# Fitting an antibody to a poppy J domain

How can an antibody grip a surface where oily side chains lie among both positive and negative charges? That is the problem posed by this largely helical site on a J domain-containing protein from Papaver. A binder must cover the hydrophobic groups without burying charges that have no partner.

Target: MEMEIDHYVVLGLPSGERGAKLTDADIKKAYKTKALELHPDKRPDDPNANINFLKLTESYEILKDETQRKILDDRVQRQRQSSKLNAYLHKREGTASLPADIKVRMWLNNMGRF

Starting antibody Fv: VH: EVQLLESGGGLVQPGGSLRLSCAASGFTVDDYYMNWVRQAPGKGLEWVSSIYPDVDVIYYADSVKGRFTISRDNSKNTLYLQMNSLRAEDTAVYYCAGLGFSKVVEVWGQGTTVTVSS VL: DIQMTQSPSSLSASVGDRVTITCRSSQRISIYLNWYQQKPGKAPKLLIFVASNLLSGVPSRFRGSGSETDFTLTISGLQPEDSATYYCQQMFSYPYTFGGGTKVEIK

In silico complex, binder last:
Amino acid sequence: MEMEIDHYVVLGLPSGERGAKLTDADIKKAYKTKALELHPDKRPDDPNANINFLKLTESYEILKDETQRKILDDRVQRQRQSSKLNAYLHKREGTASLPADIKVRMWLNNMGRF
Amino acid sequence: EVQLLESGGGLVQPGGSLRLSCAASGFTVDDYYMNWVRQAPGKGLEWVSSIYPDVDVIYYADSVKGRFTISRDNSKNTLYLQMNSLRAEDTAVYYCAGLGFSKVVEVWGQGTTVTVSS
Amino acid sequence: DIQMTQSPSSLSASVGDRVTITCRSSQRISIYLNWYQQKPGKAPKLLIFVASNLLSGVPSRFRGSGSETDFTLTISGLQPEDSATYYCQQMFSYPYTFGGGTKVEIK
């Protein structure tokens, strides 16, 4: 449940159907903007600055790759439909940022997708 | 196939300069996190410099900062390491390496030898 | 700079043995540690990334474990082709330092 990272959100982009319509140029522009914002030199007091930058770059690599992006877009669409059904049936909506260990596990899943 | 091929090593006097090249094939050098890693004779590995895909976010080891410059030329699909003010302790085999964070891509060249000696 | 201390510096073992190599960091690095194998005259090769994850194509006899400051590479059922030098590397913060290496030889 808390295991899915939305790579569009990592880049500050809309996700779901709107995200799937973004061009490669849109994604590259978002990455460049986020890379400036999250640059470790601008965040000397954040001990995770370097790791967060690596995770940003991983999300960019996924969205840049046609095959990985298609898998993500299909999965995110299925997740949204499942979440709508769960919310309809009686679930309270939780709001939580993804923990760091979930982000690391998603990085590992993508490393094995050849 | 994905390959990296280093060149430009050689014998140089202290204070001299060399430019190492790392030609990529089977992928675009701007697509991956690219690195220079060196290994002095009989010694372990030492990270030297890195550059991120599609952006000029660059890092150097303190031992080479101000003397070495990493760059890439996408039209030639090549990574470079410009080495200035060379010292005896820069003597090593220099490897270029690429790492994909989202894919299982980890590729190294065969290395090029730099010897700094009077 | 984060120092990475490997032990032992070398070891000699027989085919079939269980071999354990340790890597200790001078500061907490969470799980951001890689293991590499290097054979003589060859470039290094990534075996394990982020402490415990085998790269595709790496034999299952290799196992990584640990977190924070103490990490272990284990080879269960050592094979002749595992004769190499093994390096850890932290990727928590720049500079991304390597350990000093552990040379594994077959008796």
């Amino acid at each position: 449940m808390e295991m899915e990272i939305d790579h569009y959100v990592v880049l500050g982009l809309p996700s779901g159907e709107r995200g799937a319509k973004l061009t490669d140029a849109d994604i590259k522009k978002a990455y460049k903007t986020k890379a400036l914002e999250l640059h470790p030199d601008k965040r000397p007091d954040d001990p995770n600055a370097n790791i967060n930058f690596l995770k940003l770059t991983e999300s960019y690599e996924i969205l840049k790759d046609e095959t990985q992006r298609k898998i993500l877009d299909d999965r995110v669409q299925r997740q949204r439909q499942s979440s709508k059904l769960n919310a309809y049936l009686h679930k309270r909506e939780g709001t939580a940022s993804l923990p760091a260990d979930i982000k690391v596990r998603m990085w590992l899943n993508n490393m094995g997708r050849f | 196939e994905v390959q990296l091929l280093e060149s430009g090593g050689g014998l140089v006097q202290p204070g001299g300069s060399l430019r190492l090249s790392c030609a990529a094939s089977g992928f675009t050098v701007d697509d991956y996190y690219m690195n220079w890693v060196r290994q002095a004779p009989g010694k372990g590995l030492e990270w030297v410099s890195s550059i991120y895909p599609d952006v000029d976010v660059i890092y150097y080891a303190d031992s080479v900062k101000g003397r070495f410059t990493i760059s890439r030329d996408n039209s030639k699909n090549t990574l470079y390491l410009q080495m200035n003010s060379l010292r005896a302790e820069d003597t090593a085999v220099y490897y270029c390496a690429g790492l994909g964070f989202s894919k299982v891509v980890e590729v190294w060249g065969q290395g090029t030898t730099v010897t700094v000696s009077s | 700079d984060i120092q990475m201390t490997q032990s032992p510096s070398s070891l000699s073992a027989s085919v079939g043995d269980r071999v354990t190599i340790t890597c200790r960091s001078s500061q907490r690095i969470s799980i951001y540690l890689n293991w590499y194998q290097q054979k003589p005259g060859k470039a290094p090769k990534l075996l394990i990334f982020v402490a415990s994850n085998l790269l595709s194509g790496v034999p299952s006899r290799f196992r990584g474990s640990g977190s924070e400051t103490d990490f272990t590479l284990t080879i269960s059922g050592l094979q002749p082709e595992d004769s190499a030098t093994y390096y850890c590397q932290q990727m928590f913060s720049y500079p991304y330092t390597f350990g000093g290496g552990t040379k594994v030889e077959i008796k």

The structures and the changes in binding described here all come from a predictive model, with no laboratory measurement. Antibody residues are marked heavy or light and numbered sequentially along each chain.

## 1. Heavy V57R and S102Y, light S93D

What do heavy V57R, heavy S102Y and light S93D do to the starting design? They make it far less likely to bind, by the model.

In CDR-H2, heavy Val57 originally rests against target His39 and Phe53. In CDR-H3, heavy Ser102 hydrogen-bonds to target Glu61 and Gln68, while light Ser93 in CDR-L3 only grazes target Asn50. Arginine and tyrosine may crowd their sites, but the mutant has no reliable placement to confirm this.

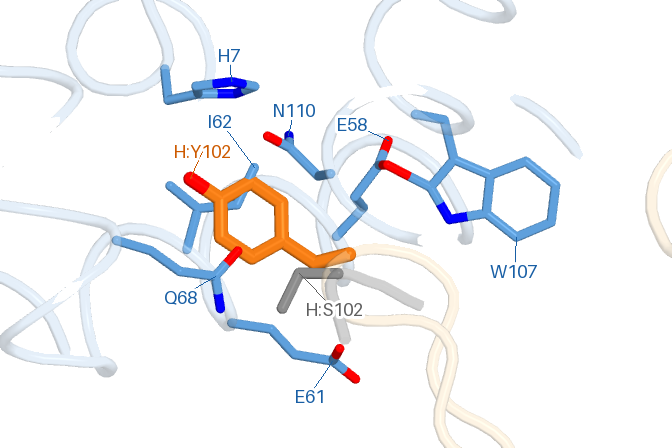
Heavy S102Y is overlaid on the earlier pose, with the old side chain gray, the new one orange and target residues, including Glu61, Ile62 and Gln68, blue. Throughout, dashed lines are the polar contacts of just the one model drawn; a bond that most other predictions lack is treated as absent in the text.

## 2. Heavy V55M, light Y32F

How does heavy V55M fare alongside light Y32F? Predicted binding becomes much less likely.

Heavy Val55 in CDR-H2 lies against target Tyr31 and Lys32, and light Tyr32 in CDR-L1 meets target Ile51. The model cannot place the mutant with confidence. Either methionine's length or the missing tyrosine hydroxyl could be responsible.

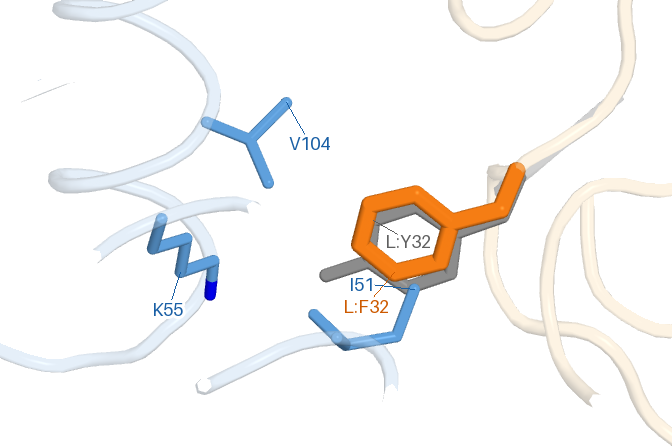
Light Y32F is laid onto the earlier pose near target Ile51 and Lys55.

## 3. Heavy D54K, light F49Y

What follows from heavy D54K with light F49Y? The model finds this mutant far less likely to bind.

Heavy Asp54 in CDR-H2 forms salt bridges with target Lys28 and Lys64 and a hydrogen bond with target Tyr60. Light Phe49, in the framework, has no lasting contact. No dependable pose emerges, plausibly because the new lysine faces like charges.

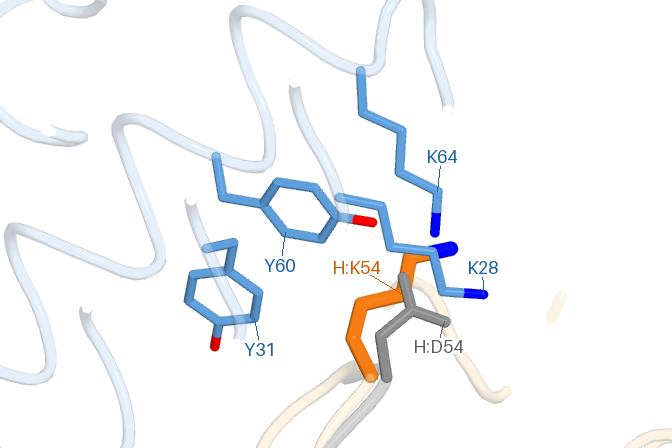
Heavy D54K is overlaid on the earlier pose beside target Lys28, Tyr60 and Lys64.

## 4. Heavy V57L and V104Y

Where do heavy V57L and V104Y lead? The modelled chance of binding drops steeply.

Leucine stays hydrophobic but changes the shape presented to target His39 and Phe53. Heavy Val104 in CDR-H3 has no consistent contact, though a bulky tyrosine could disturb its loop. With the mutant's position uncertain, the two effects cannot be separated.

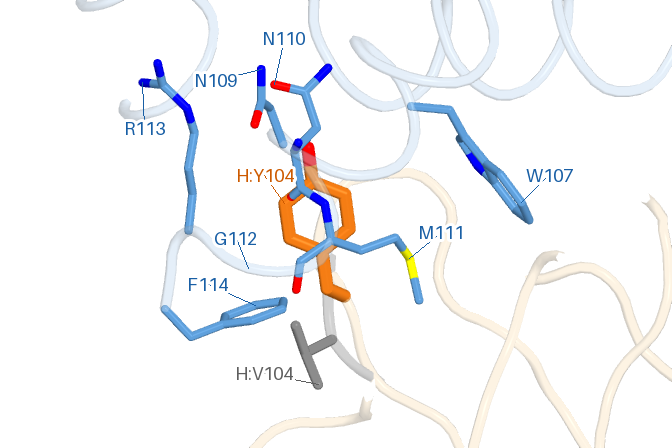
Heavy V104Y appears on the earlier pose near target Trp107, Asn110 and Met111.

## 5. Heavy G100I and F101L, light S93N

What about heavy G100I and F101L with light S93N? By the model, binding is about as likely as before, so the starting design remains the running best.

In CDR-H3, heavy Leu101 keeps phenylalanine's contacts with target Thr57, Glu58 and Glu61 but loses target Leu54, which heavy Tyr33 now meets. Heavy Ile100 merely brushes target Glu61, as glycine does, and light Asn93 gains a hydrogen bond to target Asn50. The gains and losses may cancel.

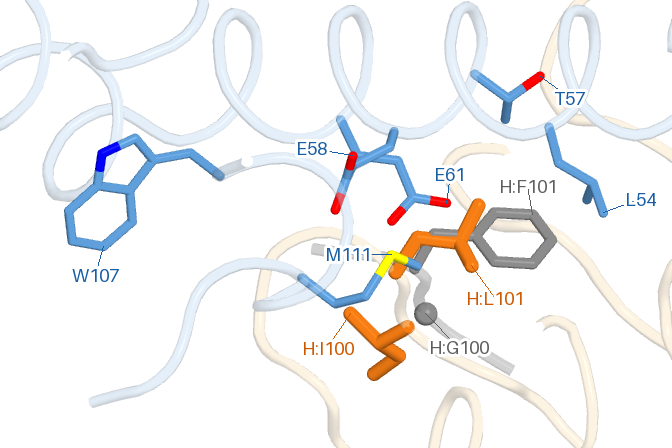
Heavy F101L and G100I are shown with target Leu54, Thr57, Glu58 and Glu61.

## 6. Heavy V55Y and Y59V

How does CDR-H2 respond to heavy V55Y and Y59V? The antibody comes out much less likely to bind in the prediction.

A large ring replaces the compact valine beside target Tyr31 and Lys32, while the ring resting on target Pro40 disappears. Crowding at one spot and a gap at the other could explain why no convincing complex appears.

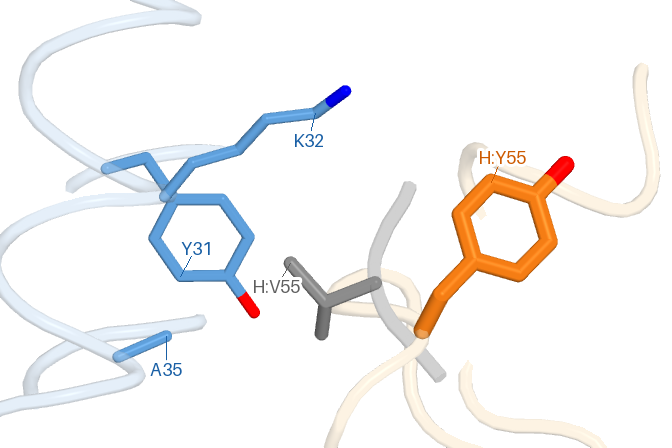
Heavy V55Y is superimposed on the earlier pose by target Tyr31, Lys32 and Ala35.

## 7. Heavy Y52F and V104K

What happens when heavy Y52F accompanies heavy V104K? Binding is far less likely, according to the model.

Heavy Tyr52 in CDR-H2 covers target Phe53, Leu54 and Thr57. Phenylalanine preserves that ring, whereas lysine adds a charge to CDR-H3. The latter is the larger chemical change, but the mutant lacks a trustworthy pose and neither substitution is isolated.

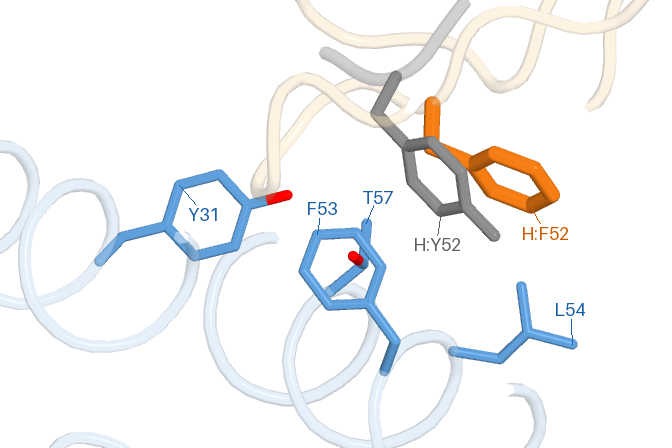
Heavy Y52F is laid onto the earlier pose with target Phe53, Leu54 and Thr57.

## 8. Heavy F101L and V105I, light S93N

What comes of heavy F101L and V105I with light S93N? This mutant is more likely to bind, by the model, and all three substitutions carry forward in the new running best.

Heavy Leu101 fits against target Leu54, Thr57 and Glu58 and retains the backbone hydrogen bond to target Glu61. Heavy Ile105, like the valine it replaces, makes no persistent contact, and light Asn93 only skims target Asn50.

Elsewhere, heavy Tyr32 and Tyr33 engage target Glu61, and heavy Pro53 reaches target Tyr60. Heavy Ser102 loses its bond to target Gln68, and light Tyr94 its packing against target Asn50. Mutant 5 shares two of these substitutions, so the difference lies in adding heavy Ile105, keeping heavy Gly100, or both, perhaps through the shape of CDR-H3.

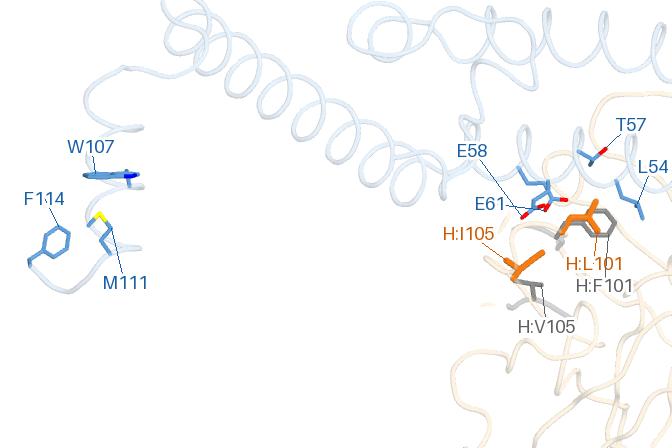
Heavy F101L and V105I are shown with target Leu54, Thr57, Glu58 and Glu61.

## 9. Heavy D54N and Y59R

How does the running best take heavy D54N and Y59R? Its predicted likelihood of binding falls sharply.

Asparagine resembles aspartate in size but cannot keep the salt bridge to target Lys28. Heavy Tyr59 now makes only glancing contact with target His39, Pro40 and Asp41. The lost negative charge is thus a reasonable suspect, although the unresolved pose leaves room to blame arginine.

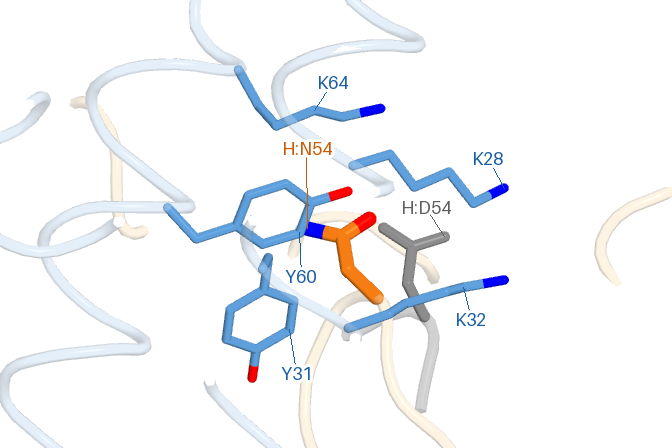
Heavy D54N is overlaid on the earlier pose near target Lys28, Tyr60 and Lys64.

## 10. Heavy Y33F and Y52F

What if two hydroxyls go, through heavy Y33F and Y52F? The model rates binding as much less likely.

Heavy Tyr33 in CDR-H1 touches target Leu54 and shares a backbone hydrogen bond with target Glu61, while heavy Tyr52 covers the patch around target Phe53. Both rings survive, so these contacts do not readily explain why the model loses the pose.

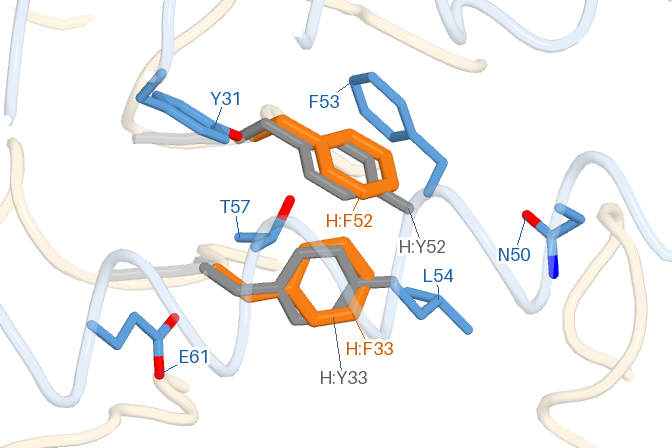
Heavy Y52F and Y33F appear on the earlier pose with target Phe53, Leu54, Thr57 and Glu61.

## 11. Heavy D54W and S102K

What is the effect of heavy D54W with heavy S102K? The pair leaves the antibody far less likely to bind, by the model.

Tryptophan removes the charge paired with target Lys28. Lysine might seem to suit target Glu61, but it replaces a small serine already bonded there and tucked against target Ile62. No reliable arrangement is found, and both newcomers may be too large.

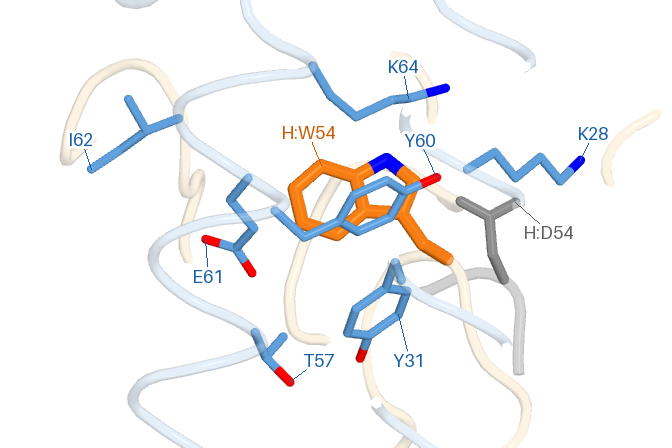
Heavy D54W is superimposed on the earlier pose among target Lys28, Tyr31, Tyr60 and Lys64.

## 12. Heavy Y52R, light Y94R

How do two arginines, heavy Y52R and light Y94R, perform? Computed binding becomes far less likely.

Light Tyr94 in CDR-L3 hydrogen-bonds to target Asp41, which arginine could in principle pair with. At heavy 52, however, a charge replaces the ring over target Phe53 and Leu54. Burying it is probably costly, though the mutant's contacts cannot be established.

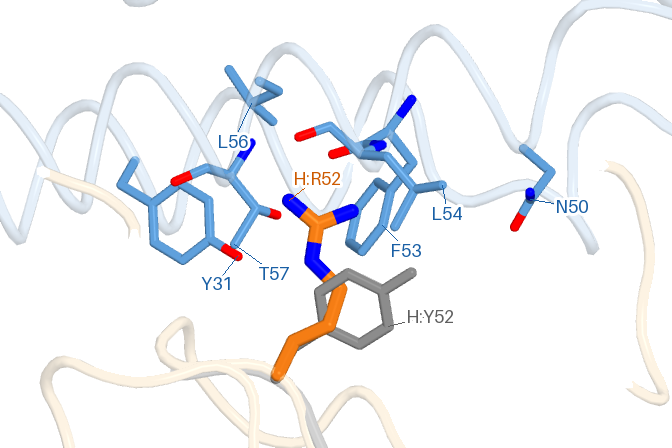
Heavy Y52R is laid onto the earlier pose beside target Phe53, Leu54 and Thr57.

## 13. Heavy Y52F, L101F and V104K

What results from combining heavy Y52F, L101F and V104K? The model judges this mutant much less likely to bind.

Heavy 101 reverts to its starting ring, and the other substitutions repeat mutant 7, again without a credible pose. In the running best, heavy Val104 leans on target Asp65 and Gln68. A nearby acid does not appear sufficient to make lysine useful in this combination.

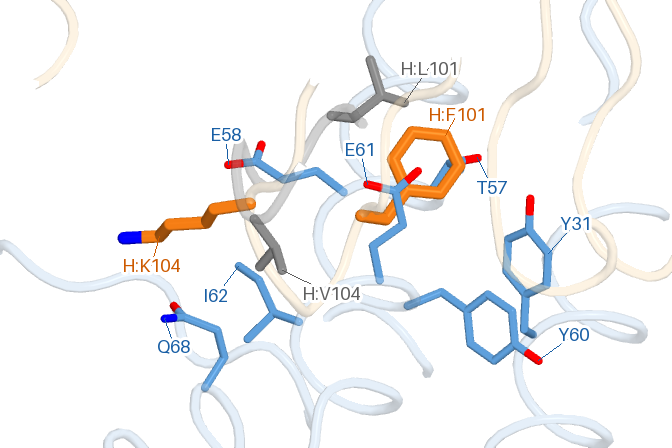
Heavy L101F and V104K are overlaid on the earlier pose with target Thr57, Glu58, Glu61 and Gln68.

## 14. Heavy Y52F and D54E

And heavy Y52F together with heavy D54E? The model finds binding more likely, and both substitutions join the running best.

Heavy Phe52 covers target Phe53, Leu54 and Thr57 just as tyrosine does. Heavy Glu54 keeps the salt bridge to target Lys28 and the hydrogen bond to target Tyr60, and adds packing against target Tyr31 and Lys32. Heavy Val55 also reaches target Ala35.

Glutamate plausibly helps by offering the same charge with more reach, though neither substitution is tested alone. Heavy Y52F is tolerated here, which casts suspicion on its partners in mutants 7, 10 and 13.

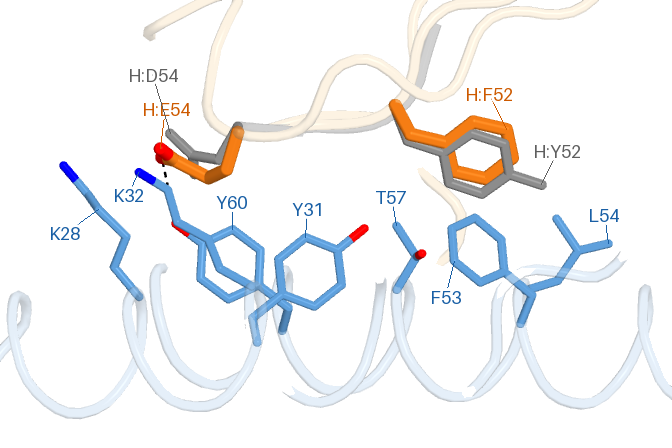
Heavy D54E and Y52F are shown with target Lys28, Tyr31, Lys32, Phe53 and Tyr60.

## 15. Heavy G100I, light M91F

What do heavy G100I and light M91F bring? They make binding less likely, by the model, and are not kept.

In CDR-L3, light Phe91 preserves methionine's backbone hydrogen bond to target Asn50 and contact with target Leu54, and adds target Ile51. Heavy Ile100 still hardly meets target Glu61.

The antibody shifts, however. Among other gains, heavy Glu54 pairs with target Lys64, but heavy Tyr33 loses its bond to target Glu61 and heavy Pro53 its packing against target Tyr31 and Tyr60. Extra bulk may buy local contact at the expense of overall fit.

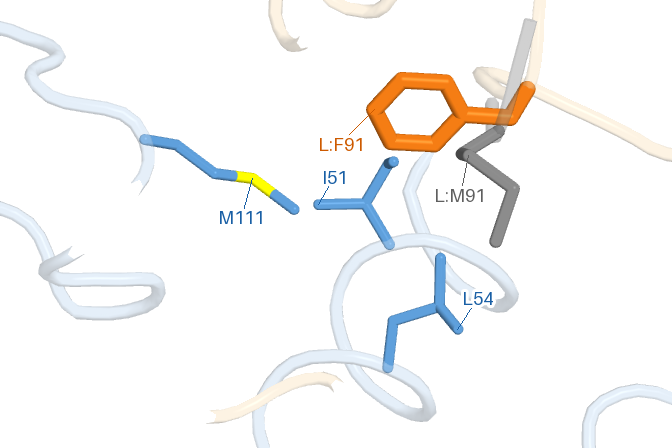
Light M91F is shown with target Ile51, Leu54 and Met111.

## What this target wants

The best design overall is mutant 14, carrying heavy Y52F, D54E, F101L and V105I with light S93N. By the model it is far more likely to bind than the start, and its interface is predicted with moderate confidence.

Final design: VH: EVQLLESGGGLVQPGGSLRLSCAASGFTVDDYYMNWVRQAPGKGLEWVSSIFPEVDVIYYADSVKGRFTISRDNSKNTLYLQMNSLRAEDTAVYYCAGLGLSKVIEVWGQGTTVTVSS VL: DIQMTQSPSSLSASVGDRVTITCRSSQRISIYLNWYQQKPGKAPKLLIFVASNLLSGVPSRFRGSGSETDFTLTISGLQPEDSATYYCQQMFNYPYTFGGGTKVEIK

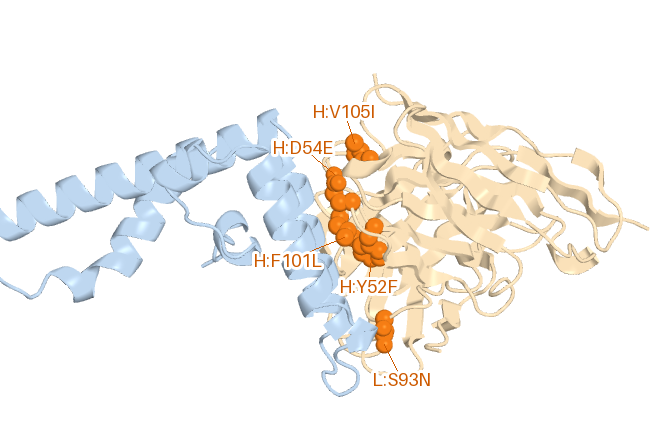
The final complex shows the target in pale blue, the antibody in pale orange and the substituted side chains as orange spheres.

The predictions favor a hydrophobic centre, with an aromatic ring at heavy 52 and leucine at heavy 101 together covering target Phe53, Leu54 and Thr57. Beside it, they favor acids facing the target's lysines: heavy Glu54 with target Lys28, and heavy Asp31 with target Lys64.

Around that centre, the favored design keeps compact valines at heavy 55, 57 and 104, glycine at heavy 100, and heavy Tyr33 and Ser102 bonded to target Glu61. Light Tyr32, Met91, Phe92 and Tyr96 gather around target Asn50 and Ile51, while light Tyr94 bonds to target Asp41.

The predictions argue against removing the acid at heavy 54, adding positive charges to the contacting loops, or putting bulky groups in place of the small residues at the interface. Because every mutant combines substitutions, these preferences for individual positions remain inferences.